# A minibinder for a Schlafen AlbA-2 domain protein

The starting design is an 87-residue minibinder that lays its second and third helices against a loop-rich surface of the target, a Schlafen AlbA-2 domain-containing protein from Jeotgalibacillus.

Target sequence: MIIIKSIHQIMQLIGRLDAHVADDFEGQDLDFKQWSLKTEDNIRKMVEYAICMANGGGGSVVFGIADGVKGHSKTILGVPDHLDIAYFHQRVFEETRPQLSAEFDLVELDYGTGRVLIMTVDGRGGPYTFADGKSVIRKGKECLTIEKKI

Starting design: MDFEAILRKKDRFTANEAKSIFYRLVEELIDYYSERYGVLEKKFEKPLEKKLNEMRQYFLSKGGYASPEELREWKRKFIALMERLVR

Folding the sequences together gives this model.
């Protein structure tokens, strides 16, 4: 069983991004993503990483953070204010097999520009796949394709 | 979205508010120009991400606020960029 970070612990790490790149804090239970311009691209990432993290024992993805730069203003880009979180939950639920119920938290920032969106899945249930039967699993900082024999 | 209705609500906007308004605008621009000109959405993504970051940095560098007229000026810059990308 992997112990996943709480929202409070994640927010403490975000507070340290003036001196660290976000990639330094990525691992088995945590990934950071910049928010994409197209809503469907963000949903595609949500589905992929929900499967990946759940298969890997659980974890969180933080949207609104660039993972390769330092400095709060360069790293913490935030997400738009008017997000349809219920729709994101529904899309992840519908596009995973078995259906996966992810938790979404929209968290206000003290520094930087606005809010981040944190998607959390536990590692129970599964193994999970996309609707077409393909799958991914978290190993370290990577989401690796699961290949079936025969 | 009704861009002008949003701008009429306030006499200034934070950099974060401007960012949120322009995320909506940019998605609409991608949808319109990709459909109208038959261009893949991916063609617009990097140039638009760059332009959004330029806008955000500009407002942060000048005290973190934008006027409605400044946002109209940036909307024109985004539209001009889209027009260049489809030619």
């Amino acid at each position: 069983m992997i112990i996943i970070k709480s929202i409070h612990q994640i927010m403490q790490l975000i507070g340290r991004l003036d001196a660290h790149v976000a990639d330094d804090f990525e691992g088995q239970d945590l990934d950071f993503k910049q928010w994409s311009l197209k809503t469907e691209d963000n949903i595609r990432k949500m589905v992929e990483y929900a499967i990946c993290m759940a298969n890997g024992g659980g974890g969180s993805v933080v949207f609104g953070i660039a993972d390769g730069v330092k400095g709060h203003s360069k790293t913490i880009l935030g997400v738009p204010d008017h997000l349809d979180i219920a729709y994101f939950h529904q899309r992840v639920f519908e596009e995973t097999r078995p259906q996966l119920s992810a938790e979404f938290d929209l968290v206000e920032l003290d520094y930087g520009t606005g809010r981040v969106l944190i998607m959390t899945v536990d590692g129970r249930g599964g193994p999970y796949t996309f609707a077409d039967g393909k799958s991914v699993i978290r190993k370290g900082k990577e989401c690796l394709t699961i290949e079936k024999k025969i | 979205m009704d861009f002008e209705a949003i701008l009429r609500k306030k006499d200034r906007f934070t950099a974060n508010e401007a960012k949120s308004i322009f995320y909506r605008l940019v998605e609409e621009l991608i949808d319109y120009y990709s459909e109208r000109y038959g261009v893949l959405e991916k063609k617009f993504e990097k140039p638009l991400e760059k332009k959004l970051n330029e806008m955000r940095q500009y407002f942060l560098s000048k005290g973190g606020y934008a006027s409605p007229e400044e946002l109209r000026e940036w909307k024109r810059k985004f539209i001009a960029l889209m027009e260049r990308l489809v030619r």

Binder helix 2 runs from the target's Thr113 and Asp81 to its Leu37, Lys38 and Thr39. Helix 3 also meets Leu37 and Lys38, and reaches the target backbone at Ser73 and Ile76.

All structures and binding changes here are computed, with none measured. Each design is made from and compared with the parent, meaning the best design so far.

## Around the target's Leu37, Lys38 and Asp81

The E45W variant's predicted affinity for the target decreases sharply. In the parent, Glu45 on helix 3 lies near the target's Asp41, an unfavorable pairing of negative charges. Tryptophan removes that repulsion, yet the binder can no longer be placed reliably, perhaps because the bulky double ring fits poorly.

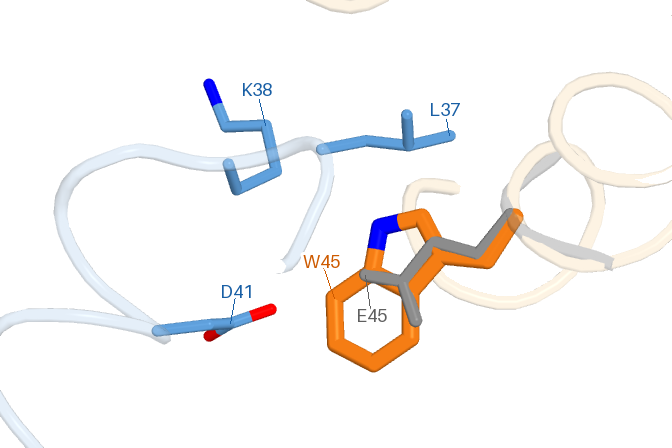
E45W overlaid on the parent's pose, with the old side chain gray, the new one orange, and target Leu37, Lys38 and Asp41 blue. The close-ups each come from a single predicted structure, whose polar contacts are dashed; the text counts only contacts that most of the models share.

Predicted affinity for the V26M variant goes far down. Val26 on helix 2 rests against the target's Leu37, whereas methionine leaves the docking uncertain. Both side chains are hydrophobic, so the extra length is the likelier problem.

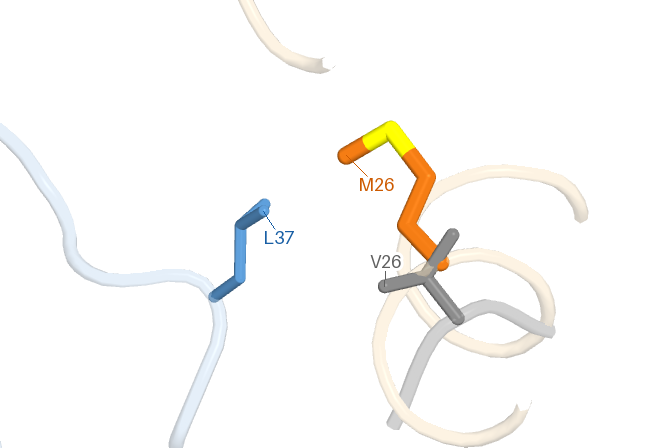
V26M beside target Leu37.

The S20Y substitution greatly reduces modelled affinity. Ser20 on helix 2 hydrogen-bonds to both the backbone and the side chain of the target's Asp81. Tyrosine gives no dependable complex, suggesting that the helix passes too close to this loop to admit a ring.

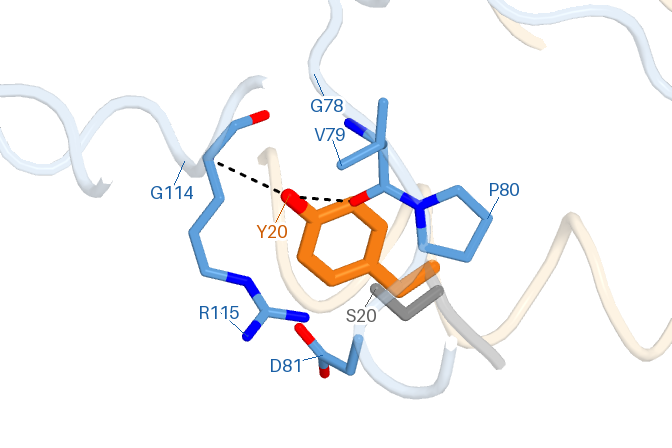
S20Y near target Pro80, Asp81 and Arg115.

With I30N, binding drops steeply, according to the model. Ile30 on helix 2 lies against the target's Leu37 and Lys38, and the asparagine variant has no clear placement. A polar amide is probably a poor partner for leucine and for the hydrocarbon stem of lysine.

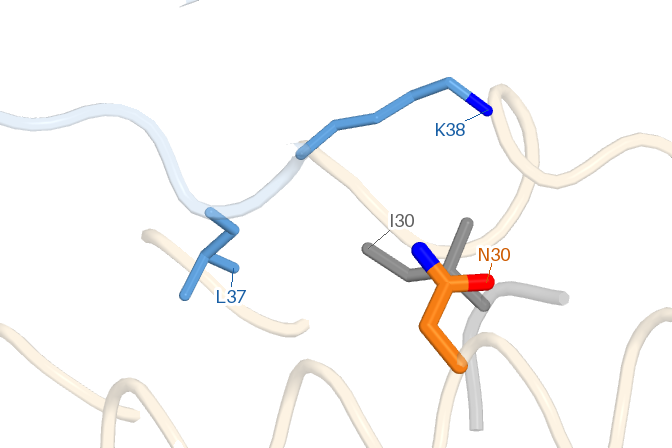
I30N beside target Leu37 and Lys38.

The S20Q variant's computed affinity decreases greatly. Glutamine can form hydrogen bonds, as the parent's serine does with target Asp81, but no trustworthy pose emerges. Polarity alone seems insufficient, which again points to limited room.

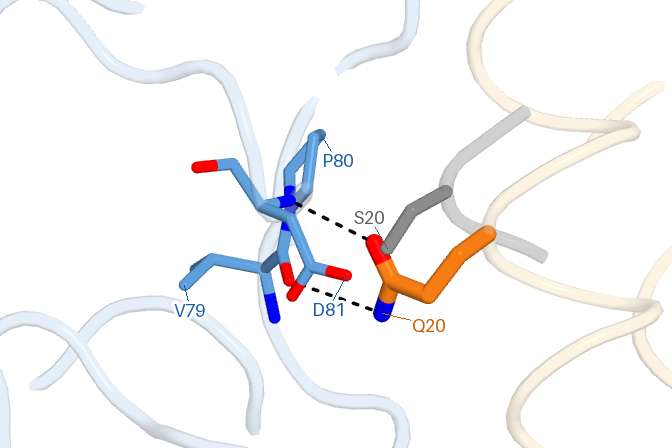
S20Q near target Val79, Pro80 and Asp81.

Predicted affinity for Y23V falls a long way. Tyr23 on helix 2 spans the target's Trp35, Leu37 and Pro80, linking separate loops. Valine is presumably too short to cover that surface, and the binder's position becomes uncertain.

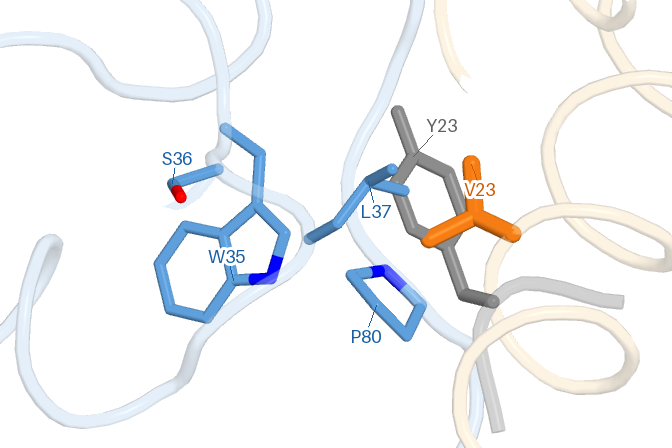
Y23V among target Trp35, Leu37 and Pro80.

The L52V substitution strongly reduces expected affinity. Leu52 on helix 3 only grazes the target's Leu37, yet valine leaves no convincing binding arrangement. So slight a contact does not explain so large a loss.

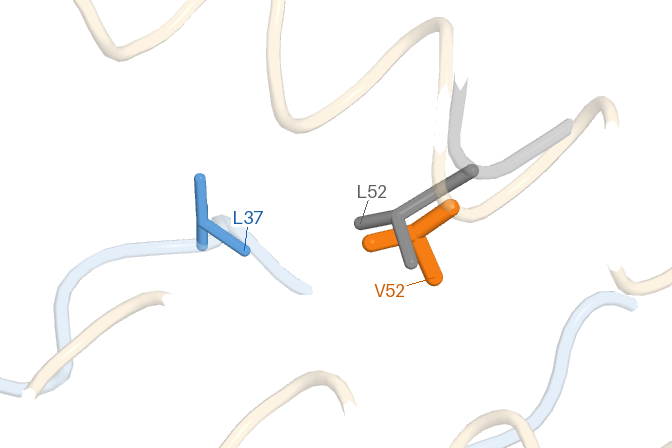
L52V near target Leu37.

## The target's Leu77 loop, Thr39 and Asp41

With K19I, modelled binding rises, and this design becomes the parent. Lys19 on helix 2 hydrogen-bonds to the target backbone at Leu77 and Thr113, while isoleucine makes no consistent contact of its own. New packing appears elsewhere, between binder Ser20 and target Pro80 and between binder Arg56 and target Leu77. The benefit may therefore be indirect: removing a long, charged side chain could let other residues settle closer.

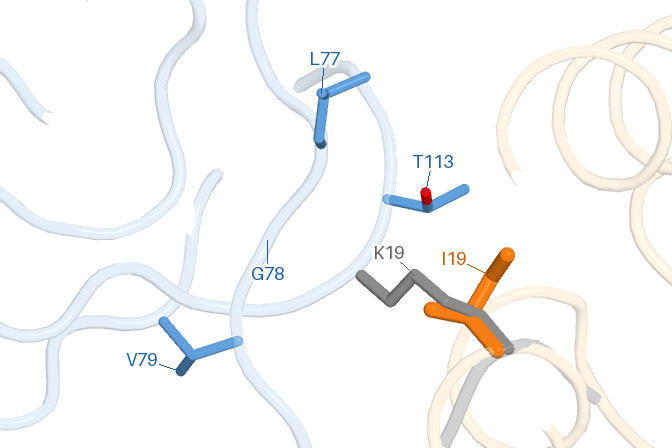
K19I near target Leu77, Gly78, Val79 and Thr113.

The E27K variant's predicted affinity decreases severely. Glu27 on helix 2 forms a salt bridge with the target's Lys38 and hydrogen-bonds to the backbone and side chain of Thr39. With lysine, the complex is poorly defined. The reversal probably sets positive charge against positive charge while also removing a hydrogen-bond acceptor.

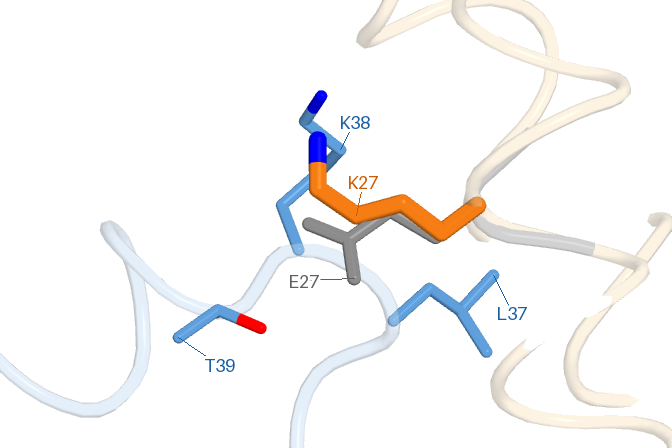
E27K overlaid on the parent's pose, beside target Leu37, Lys38 and Thr39.

Predicted affinity for the E45Y variant goes up, and the mutation joins K19I in the parent. Where Glu45 faces the like charge of target Asp41, Tyr45 hydrogen-bonds to that aspartate and leans against target Lys38. Binder Arg56 also gains a hydrogen bond to the backbone of target Leu77. Tryptophan removes the same charge and fares badly, although in the earlier parent, so tyrosine's smaller ring and terminal hydroxyl likely matter.

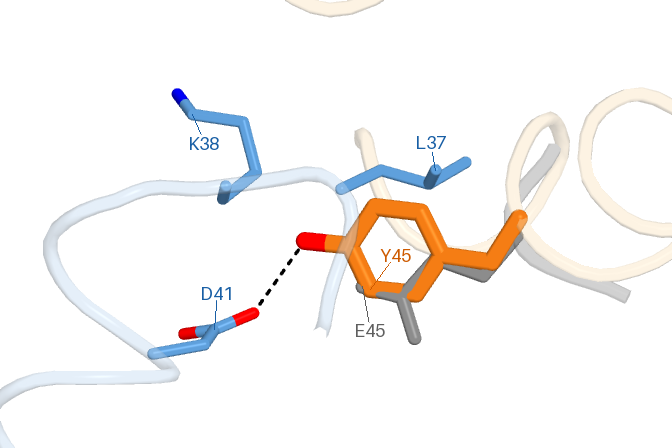
E45Y beside target Leu37, Lys38 and Asp41.

## Near the target's Ser73 and Thr113

The R56I substitution sharply reduces computed affinity. In this parent, Arg56 on helix 3 lies along target Leu77 and hydrogen-bonds to its backbone and to Thr113. Isoleucine lacks both the reach and the side-chain donors, which may be why no reliable pose is found.

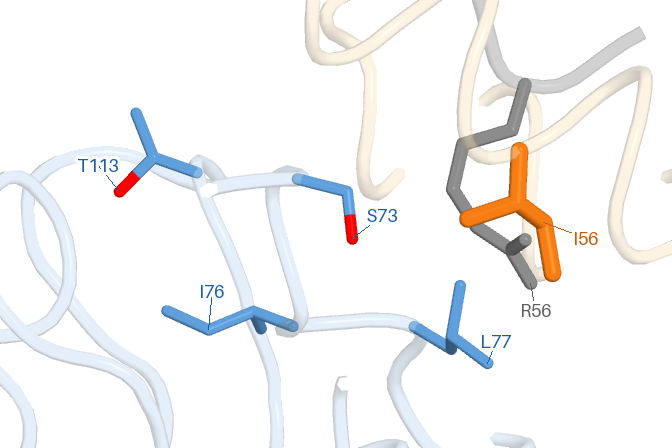
R56I near target Ser73, Ile76, Leu77 and Thr113.

With L60D, binding drops heavily in the prediction. Leu60 on helix 3 brushes the target's Ser73, Gly112 and Thr113, while aspartate holds no lasting contact. The interface shifts: binder Ile19 and Tyr23 now touch target Leu77, and binder Arg56 bonds to the Gly112 backbone, but binder Gln57 loses its hydrogen bond to the Ser73 backbone. The cost of bringing an unpaired charge near the interface may outweigh the added contacts.

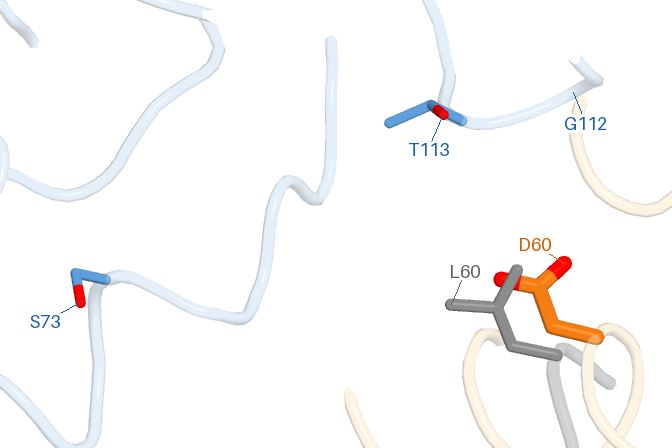
L60D near target Ser73, Gly112 and Thr113.

## Back at the target's Asp81 and Leu37 loops

The S20E variant's modelled affinity decreases steeply. Ser20 nestles against target Pro80 and Asp81 and bonds to the latter's backbone, whereas glutamate leaves the placement in doubt. Like tyrosine and glutamine, it is probably too large, and it may also repel Asp81.

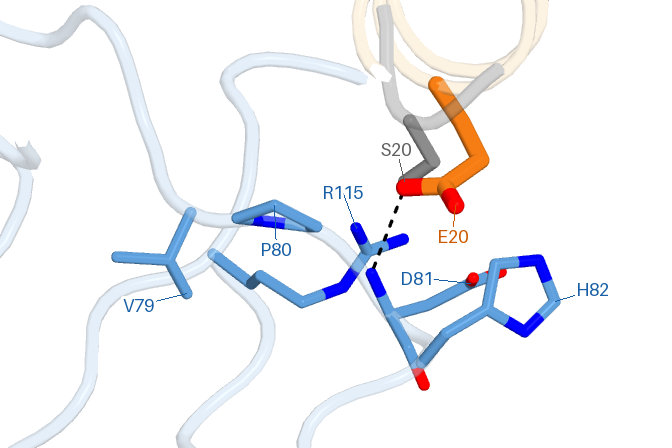
S20E near target Pro80, Asp81, His82 and Arg115.

Predicted affinity for the E49Q variant goes down. Glu49 on helix 3 sits against target Leu37, while glutamine hydrogen-bonds to target Gln34 instead. Meanwhile, binder Tyr45 loses its bond to Asp41 and binder Leu48 loses its packing against Leu37. The new hydrogen bond appears to come at the expense of more useful contacts.

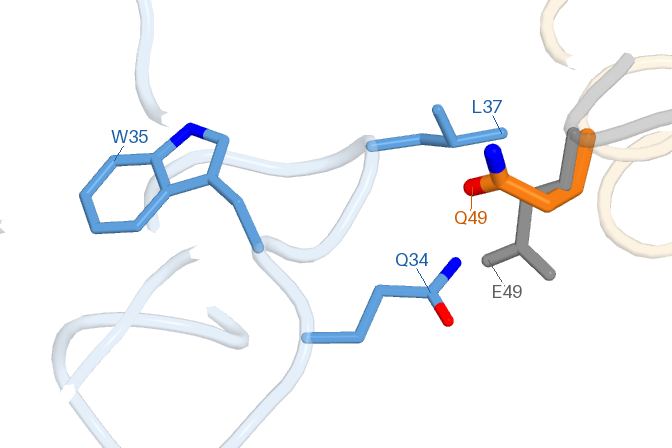
E49Q near target Gln34, Trp35 and Leu37.

## Between the target's Asp81 and Glu108

The N16R substitution enhances predicted affinity and is carried forward. Asn16 on helix 2 by now only skims the target's Asp81, Thr113 and Gly114. Arginine forms salt bridges with target Asp81 and Glu108 and presses against Asp81 and Arg115. These gains apparently outweigh the nearby positive charge of Arg115 and the loss of packing between binder Ser20 and target Pro80.

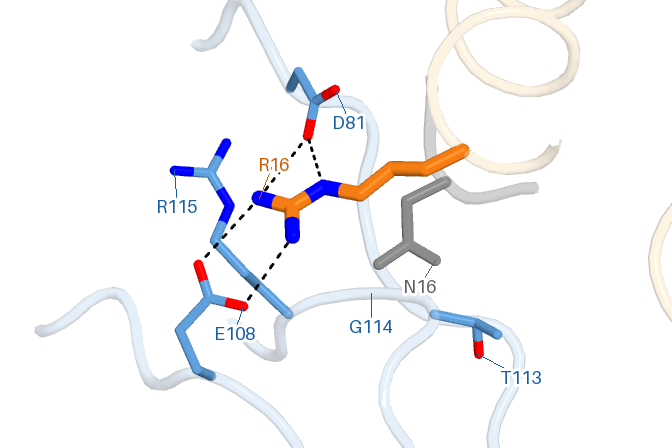
N16R among target Asp81, Glu108, Thr113 and Arg115.

With R16S, computed binding drops relative to the new parent. Serine makes a hydrogen bond to target Asp81 but gives up arginine's salt bridges and packing. A short, neutral side chain seems unable to engage both acids.

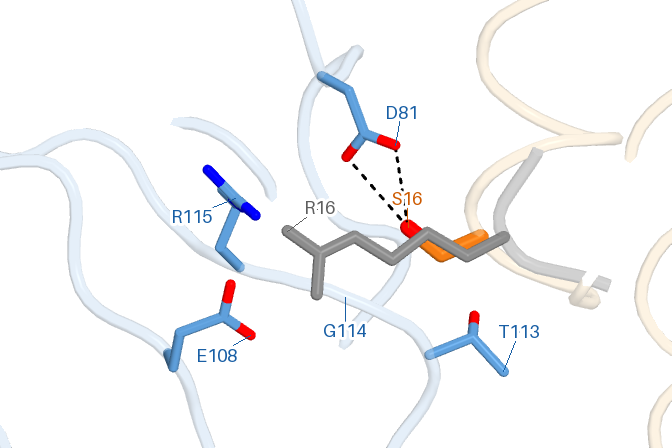
R16S near target Asp81, Glu108 and Arg115.

The R16K variant's predicted affinity decreases greatly. Lysine keeps the salt bridge to target Glu108 but loses the one to Asp81, along with the packing against Asp81 and Arg115. This suggests that arginine's broad, flat guanidinium group supplies more than charge. The contacts do not explain why lysine costs more than serine.

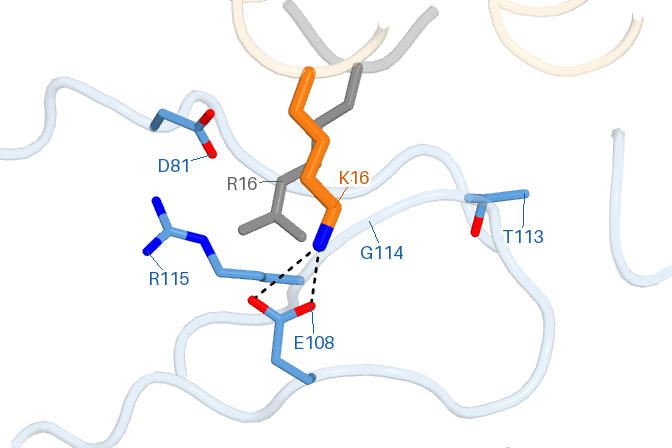
R16K near target Asp81, Glu108 and Arg115.

## The whole interface

The best design overall is K19I+E45Y+N16R. It has a confidently modelled interface and is predicted to bind far better than the starting design.

Final design: MDFEAILRKKDRFTAREAISIFYRLVEELIDYYSERYGVLEKKFYKPLEKKLNEMRQYFLSKGGYASPEELREWKRKFIALMERLVR

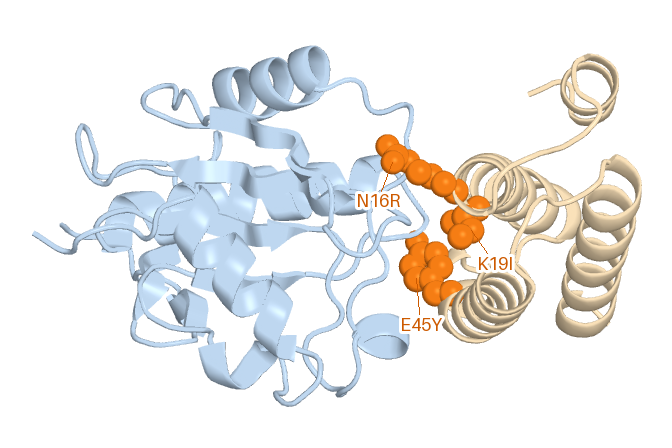
The final complex, with the target pale blue, the binder pale orange, and the side chains from N16R, K19I and E45Y as orange spheres.

The predictions favor a binder that surrounds the target's Leu37 and Lys38. Binder Tyr23, Val26, Ile30, Leu48 and Glu49 enclose the leucine, with a large aromatic preferred at position 23 and branched hydrophobic side chains at 26 and 30. Binder Asp31 and Glu41 pair with the lysine's charge, while Glu27 lies against it and hydrogen-bonds to target Thr39. Tyrosine at position 45 covers the same lysine and bonds to target Asp41.

Across the rest of the site, the predictions favor arginine at binder position 16 to bridge target Asp81 and Glu108, a small serine at 20 beside Asp81, and arginine at 56 to reach the backbone of target Leu77. They prefer isoleucine to lysine at 19, and keep leucine at 52 and 60 despite modest contacts.

They disfavor larger side chains at binder positions 20 and 26, smaller ones at 16, 23, 52 and 56, and amides at 30 and 49. They also weigh against a positive charge at 27, a negative charge at 45 or 60, and tryptophan at 45.